# Pairing a minibinder with a strand of a Morganella DUF4198 protein

The binder covers an exposed β-strand of its target, a DUF4198 domain-containing protein from Morganella, along with the short helix and loop that follow it. This surface offers backbone hydrogen bonds, several lysines and scattered hydrophobic side chains. The 64-residue binder lays its third strand alongside, with its helices reaching in from one side. All structures and binding effects here are model predictions, not experimental findings.

Target sequence: MKKNKIEVPDAEFSKNPIKFSKNIVKWDSNATKTFNTPYELVPMTKPVAGQEFEIKALKDGQPLEGMKIAKSEEDPGVLTNKDGLAKFKAEKGANKVYAEYKLDTPDNKEYGFQQLEYVLSFDAE

Starting binder: MLEELLAIFKEEFDKSNFTDEEKRNIEKMTITIEPLPGDSYYIPAIIKIKYKNFSSDSYFLVIV

Co-folded model of the target and the binder:
Amino acid sequence: MKKNKIEVPDAEFSKNPIKFSKNIVKWDSNATKTFNTPYELVPMTKPVAGQEFEIKALKDGQPLEGMKIAKSEEDPGVLTNKDGLAKFKAEKGANKVYAEYKLDTPDNKEYGFQQLEYVLSFDAE
Amino acid sequence: MLEELLAIFKEEFDKSNFTDEEKRNIEKMTITIEPLPGDSYYIPAIIKIKYKNFSSDSYFLVIV
């Protein structure tokens, strides 16, 4: 990366990391369970390459509407509906679901904004 | 067994999207591993990450 730094007043100094990661290394019966972290993505069925499956987003165990479910940071993705559900198409091999949710943080001057990031990783055959 | 779980955790964490700044800011990791009855050798390893200088916690889960 070049030394020509772009001056963005609040992005480099104020972001408070709120990160979640779920890594399904080997699919088993635990993959569809909830583990009650404050935010959670739950695959509703075992992913099969080339097929869509549903992912449920939860906040404190309740469906979370409006979470972006995408293939990358650059992908606009789709938002979870009022049941917390979004469809994701599995690819053969390694998959990552990149999810984002902007937090309602009134008057948080220290950080400028807060954004939750969630990455769900799995393999599909 | 425990050595295998830690190796898997390290591999997945190294591949994660945590930045170098976030990794350097980690004050404490709390790992919860609870046996489950049934068809799994491992429960999910739930890692709660507390930072030195950030007010929010992060979470890292591995299902093996």

Each mutant is made from the working design, the best binder so far. Substituted residues always belong to the binder, and the partners they touch belong to the target.

## The paired strand and its flanks

The first mutant changes Glu12 to Ile, Asp39 to Glu and Tyr59 to His. Helical Glu12 rests against target Asn23 and Val25, while loop residue Asp39 has no steady partner. Tyr59, on the third strand, pairs with the backbone of target Lys19 and Ser21 and touches Phe20, Thr37 and Pro38.

This binder is predicted to match the working design, which stays. The pose shifts, Ile12 loses contact and His59 moves to target Ile18 and Lys19. New contacts from the binder's first helix may offset the losses.

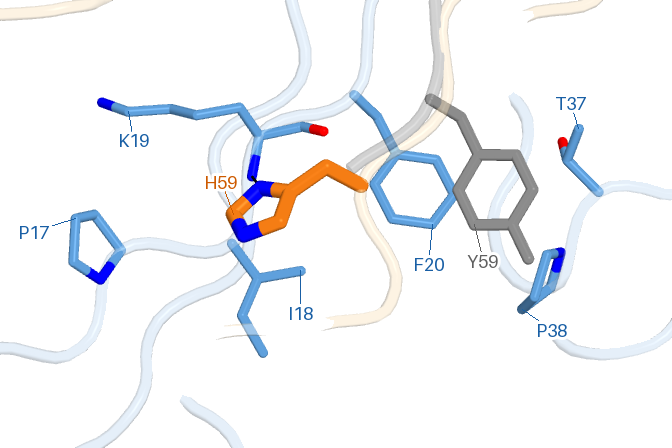
Tyr59 to His, with the old side chain gray, the new one orange, and target residues including Ile18, Lys19 and Phe20 blue. The close-ups each come from a single predicted structure, whose polar contacts are dashed; the description keeps to bonds found in a majority of the models.

Next come Ser56 to Asn and Ile63 to Leu, at opposite ends of the third strand. Ser56 hydrogen-bonds to target Asn16 and touches Ile18; Ile63 sits among target Lys22, Ile24, Asn30 and Phe35.

Computationally, this mutant binds better than the working design and replaces it. In a shifted pose, Asn56 keeps target Ile18, Leu63 trades Asn30 for Ala31, and binder Leu36 and Tyr42 join the interface. Leucine's shape may fit better, though either substitution could be responsible.

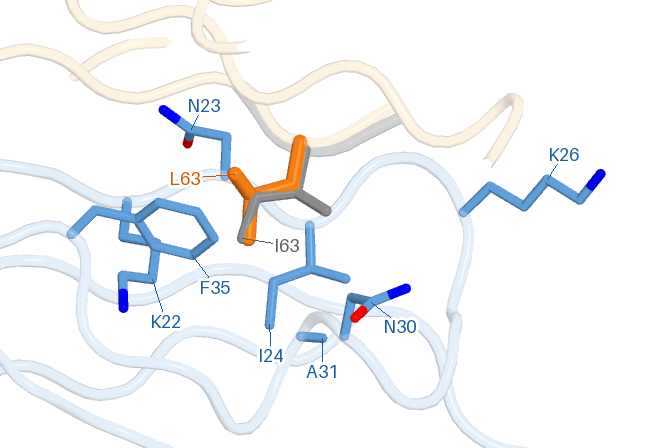
Ile63 to Leu among target Lys22, Ile24, Ala31 and Phe35.

Asn56 to Arg, Ser58 to Asp and Leu63 to Ile follow. Asn56 leans on target Ile18, Ser58 bonds to the Lys19 backbone, and Leu63 occupies the Ile24 and Phe35 patch.

The mutant is expected to bind less tightly and is set aside. Arg56 brings positive charge near target Lys19, Ile63 loses Ala31, and binder Tyr42 loses a hydrogen bond. Both repulsion and altered packing could contribute.

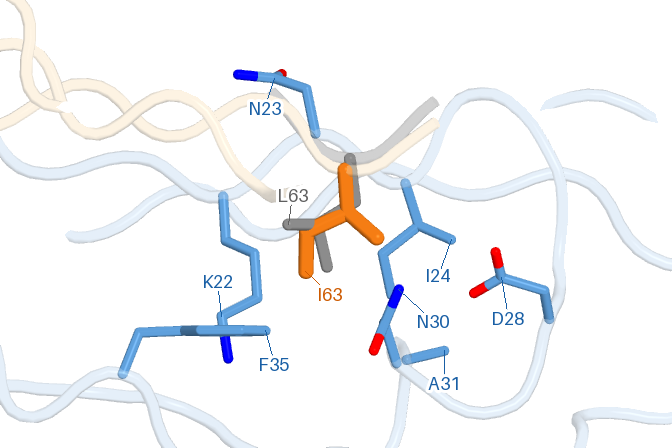
Leu63 to Ile beside target Ile24, Asn30, Ala31 and Phe35.

Leu36 to Tyr is paired with Ser55 to Thr. Leu36, on the first strand, touches target Asn30, and Ser55 hydrogen-bonds to Asn16 through both backbone and side chain.

Judged against the working design, the predicted hold is looser, so neither is kept. Tyr36 additionally reaches target Lys33 and Phe35, while Thr55 retains only the backbone bond. The ring may be too bulky, or the lost bond may outweigh the added packing.

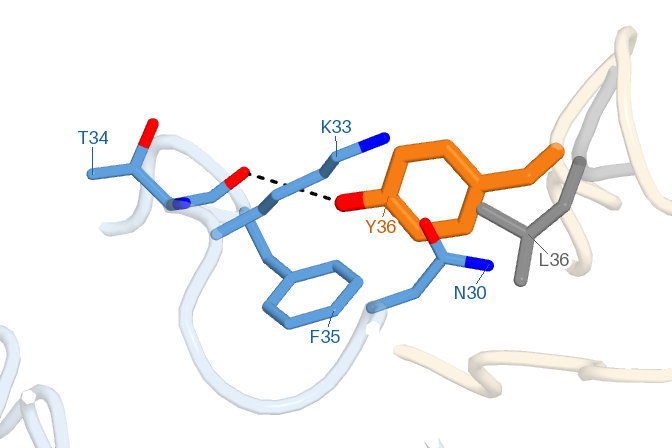
Leu36 to Tyr near target Asn30, Lys33 and Phe35.

## Around target Lys19 and Val25

The next substitutions are Glu12 to Gln, Glu22 to Arg and Leu61 to Asp. Glu12 touches target Asn23 and Val25, and Glu22, on the second helix, forms a salt bridge with Lys19. Leu61 pairs with target Ser21 and Asn23 while contacting Lys22, Phe35 and Thr37.

This binder is predicted to outbind the working design, and all three carry forward. Gln12 keeps its partners, Arg22 exchanges the salt bridge for a bond to the target Pro17 backbone, and Asp61 preserves the pairing. Binder Glu34 and Ile46 take over contact with target Phe35. That repacking may help, but the contacts do not clearly explain the gain.

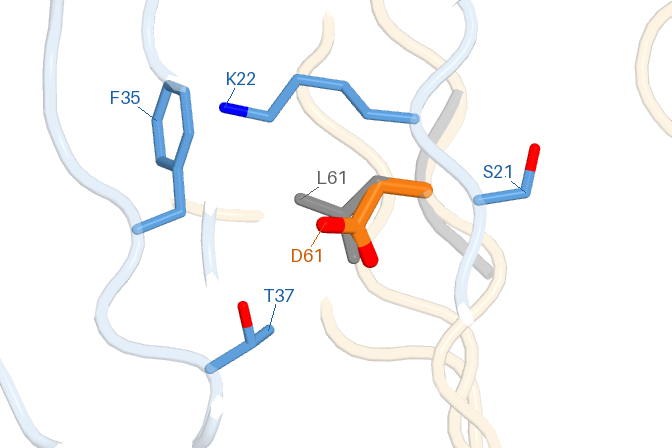
Leu61 to Asp beside target Ser21, Lys22, Phe35 and Thr37.

Ile8 to Tyr, Phe18 to Tyr and Glu34 to Ser alter a helix, a loop and a strand. The old residues touch target Val25, Lys19 and Phe35, respectively.

In the computation, this mutant compares very unfavorably and is dropped. No reliable bound arrangement emerges, so its contacts cannot be read. The tyrosines might crowd the interface or disturb the binder's own core.

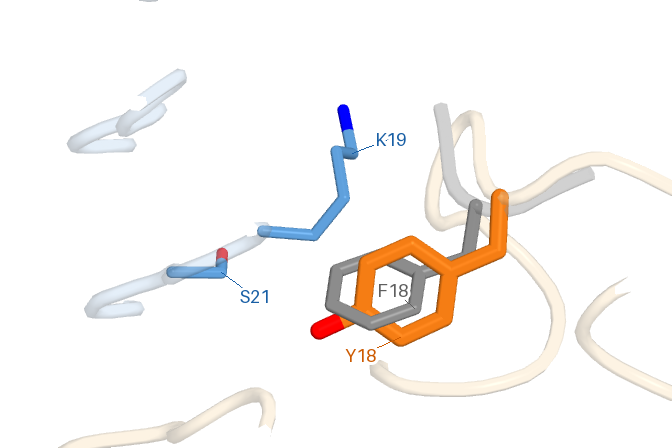
Phe18 to Tyr, overlaid on the earlier pose, near target Lys19 and Ser21.

On the third strand, Asn56 to His accompanies Val62 to Asn. Asn56 touches target Ile18 and bonds to Gln114, whereas Val62 only grazes Asn23 and Val25.

Modelled binding is far less tight, and the working design stands. The mutant cannot be placed with confidence. Asparagine favors β-strands less than valine does and might weaken the pairing strand, although His56 could also be at fault.

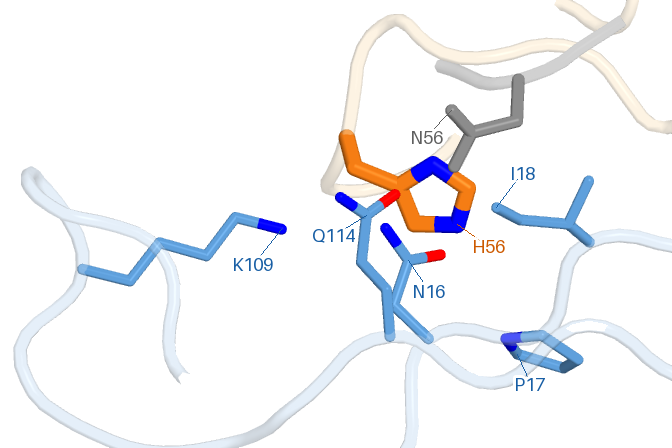
Asn56 to His, overlaid on the earlier pose, near target Asn16, Ile18 and Gln114.

Arg22 to Glu is combined with Lys52 to Pro. Arg22 bonds to the target Pro17 backbone and lies against Lys19; Lys52 sits in a loop without a lasting target contact.

The predicted hold is firmer, making this the working design. Glu22 restores the salt bridge, binder Asn17 regains target Lys19 and Val119, and binder Leu36 reaches Phe35. Charge pairing is a plausible cause, but Pro52, still without a partner, may also help by stiffening its loop.

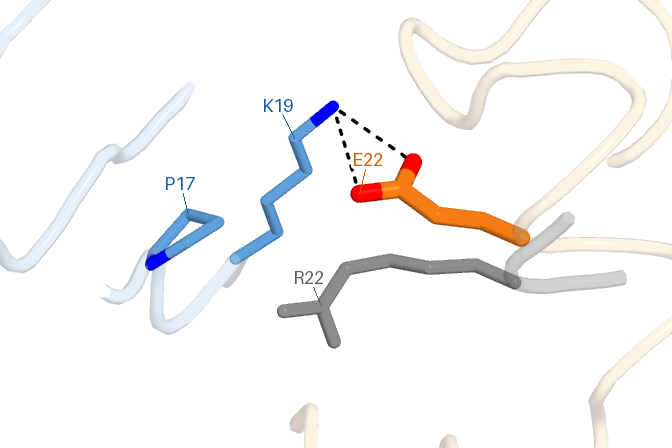
Arg22 to Glu beside target Pro17 and Lys19.

## The rim and the central strand

Pro37 to Val and Phe54 to Leu fall at opposite edges of the interface. Pro37 bonds through its backbone to target Asn30, and Phe54 rests on Asn16.

This binder is predicted to match the working design and is not adopted. Both contacts persist, suggesting that neither depends on the original ring.

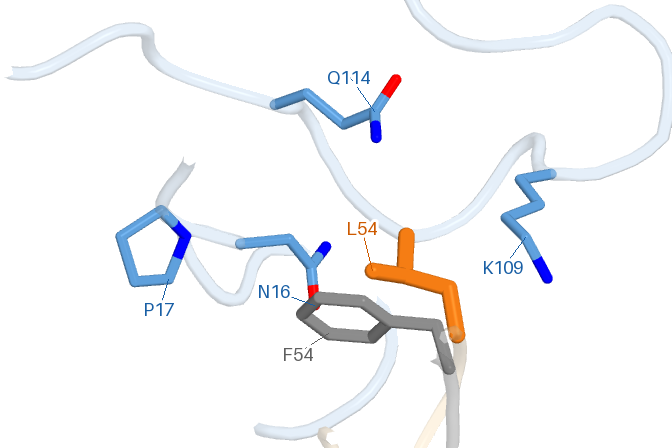
Phe54 to Leu near target Asn16, Pro17 and Gln114.

Next are Asn17 to Asp, Ser58 to Asp and Leu63 to Val. Loop residue Asn17 contacts target Lys19 and Val119, Ser58 bonds to the Lys19 backbone, and Leu63 nestles against Lys22, Ile24 and Phe35.

Computed binding compares unfavorably, and the mutant is discarded. Asp17 finds a salt bridge with target Lys96 and a bond to Tyr98, and Asp58 keeps the Lys19 bond. Val63 still pairs its backbone but loses target Lys22 and Ile24, so it may be too short for the patch.

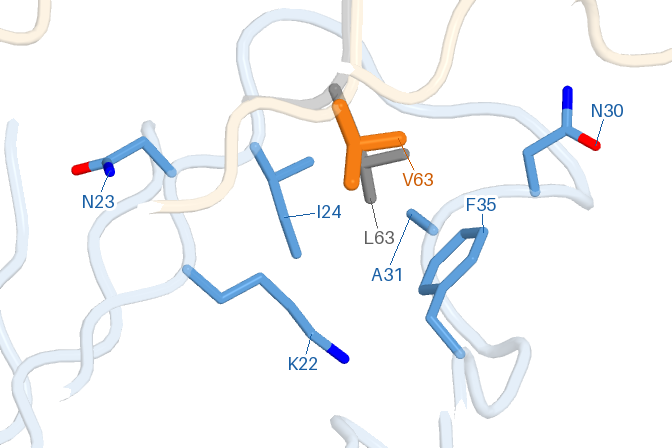
Leu63 to Val among target Lys22, Ile24 and Phe35.

Glu22 to Asp comes with Asp61 to Arg. Glu22 both packs against target Lys19 and pairs with its charge, while Asp61 makes backbone bonds to Ser21 and Asn23.

The mutant is expected to bind far less tightly and is not kept. Asp22 retains the salt bridge without the packing, Arg61 reaches target Thr37 and Tyr118, and binder Tyr51 leaves Pro17. Arginine may be unwelcome near target Lys22, but the contacts hardly explain so large a drop.

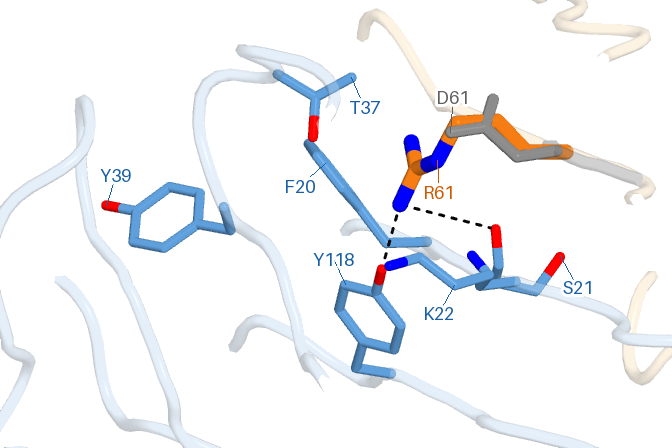
Asp61 to Arg near target Ser21, Lys22, Thr37 and Tyr118.

## The surface around target Phe35

Leu36 to Met, Tyr59 to His and Leu63 to Met arrive together. Both leucines touch target Phe35, and Tyr59 lies across Phe20, Thr37 and Pro38.

The predicted hold is neither firmer nor looser, leaving the working design in place. Met36 and His59 keep the old contacts, and Met63 adds target Asn30 and Ala31. Flexible methionine seems able to stand in for leucine, and histidine still supplies a flat ring.

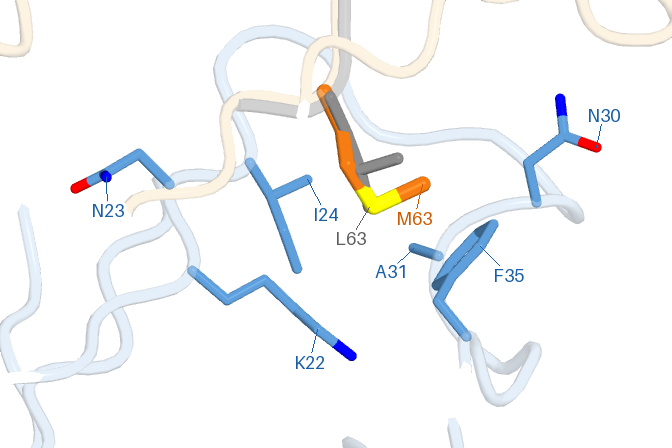
Leu63 to Met among target Ile24, Asn30, Ala31 and Phe35.

Leu36 to Ala and Tyr42 to Ala change the first and second strands. Both old residues touch target Phe35, and Leu36 also meets Asn30.

This binder is predicted to underperform the working design, which remains. Ala42 still contacts target Phe35, but Ala36 merely brushes Asn30, and binder Pro37 loses its bond there. Methyl groups probably cover too little of this surface.

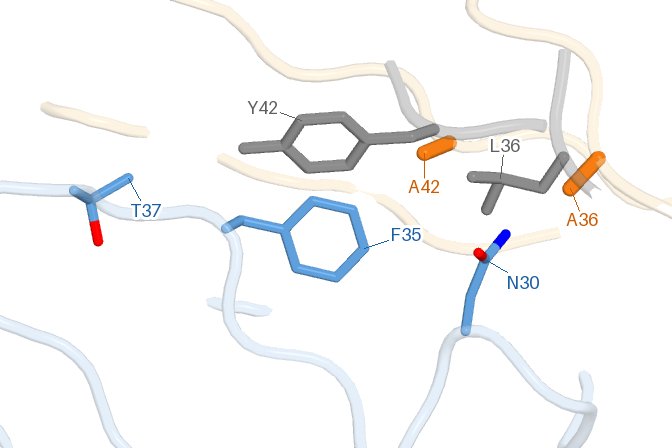
Leu36 to Ala and Tyr42 to Ala near target Asn30, Phe35 and Thr37.

Another mutant carries Leu36 to Thr, Asn56 to Trp and Leu63 to Gln. The leucines share target Phe35, while Asn56 touches Ile18 and bonds to the Pro17 backbone.

Computationally, it binds much less favorably and is dropped. With no trustworthy pose, explanations are tentative: polar groups may suit the hydrophobic patch poorly, or tryptophan may not fit.

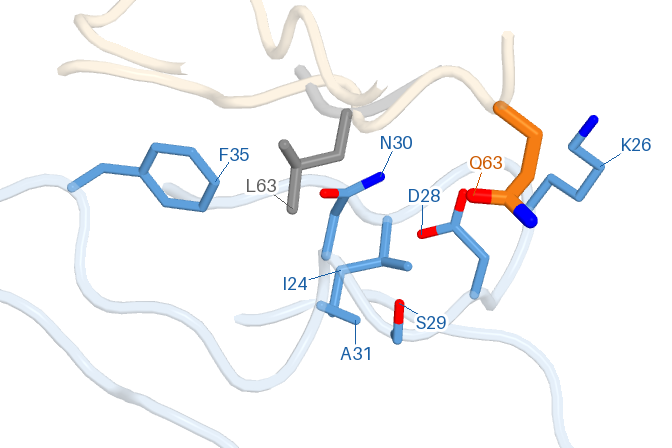
Leu63 to Gln, overlaid on the earlier pose, near target Ile24, Ala31 and Phe35.

Leu36 to Ser, Tyr51 to Val and Tyr59 to Met involve all three strands. Leu36 contacts target Asn30 and Phe35, Tyr51 covers Pro17, and Tyr59 spans Phe20, Thr37 and Pro38.

Predicted binding is far weaker, so none carries forward. The pose moves: Ser36 hydrogen-bonds to target Asn30 but leaves Phe35, Val51 loses contact, and Met59 misses Pro38. Losing packing at several sites likely adds up.

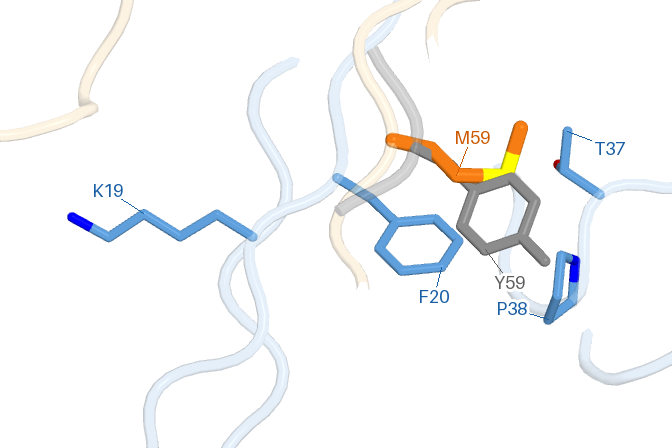
Tyr59 to Met beside target Lys19, Phe20, Thr37 and Pro38.

Asp61 to Val is tried with Val64 to Ile. Asp61 pairs its backbone with target Ser21 and Asn23, and terminal Val64 just skims Val25.

The modelled hold is about as firm as before, and the working design is retained. Val61 preserves the pairing and touches target Lys22, while Ile64 stays peripheral. This suggests that position 61 does not require a negative charge.

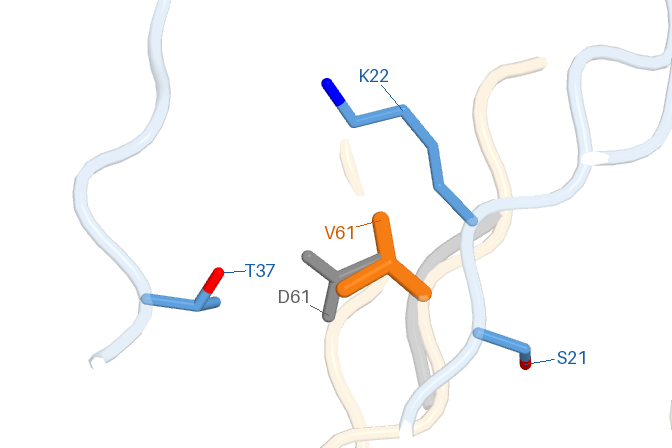
Asp61 to Val beside target Ser21, Lys22 and Thr37.

## The whole interface

The best design is the one reached with Arg22 to Glu and Lys52 to Pro. It differs from the start by Gln12, Pro52, Asn56, Asp61 and Leu63, and is predicted to bind far better, with a confidently modelled interface.

Final binder: MLEELLAIFKEQFDKSNFTDEEKRNIEKMTITIEPLPGDSYYIPAIIKIKYPNFSNDSYFDVLV

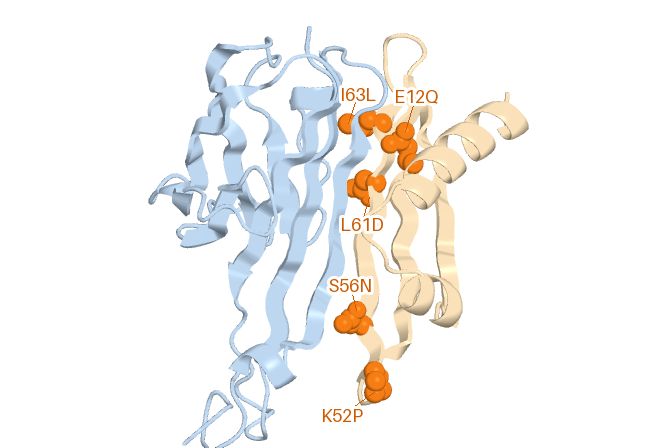
The final complex, with the target pale blue, the binder pale orange and side chains that differ from the start as orange spheres.

Because substitutions always come in groups, individual preferences remain inferences. The predictions favor an intact third strand, with binder positions 59, 61 and 63 pairing with target Ser21, Asn23 and Val25. They favor leucine or methionine at binder positions 36 and 63 around target Phe35, a ring at 59 over target Phe20 and Pro38, and glutamate at 22 opposite target Lys19. Binder Tyr51 and a modest, polar Asn56 suit target Pro17 and Ile18, while position 61 accepts aspartate or valine.

The predictions argue against small, polar or aromatic replacements at binder position 36, β-branched or polar ones at 63, bulky ones at 56, and arginine at 61. Above all, they favor a well-paired backbone flanked by hydrophobic side chains of the appropriate size.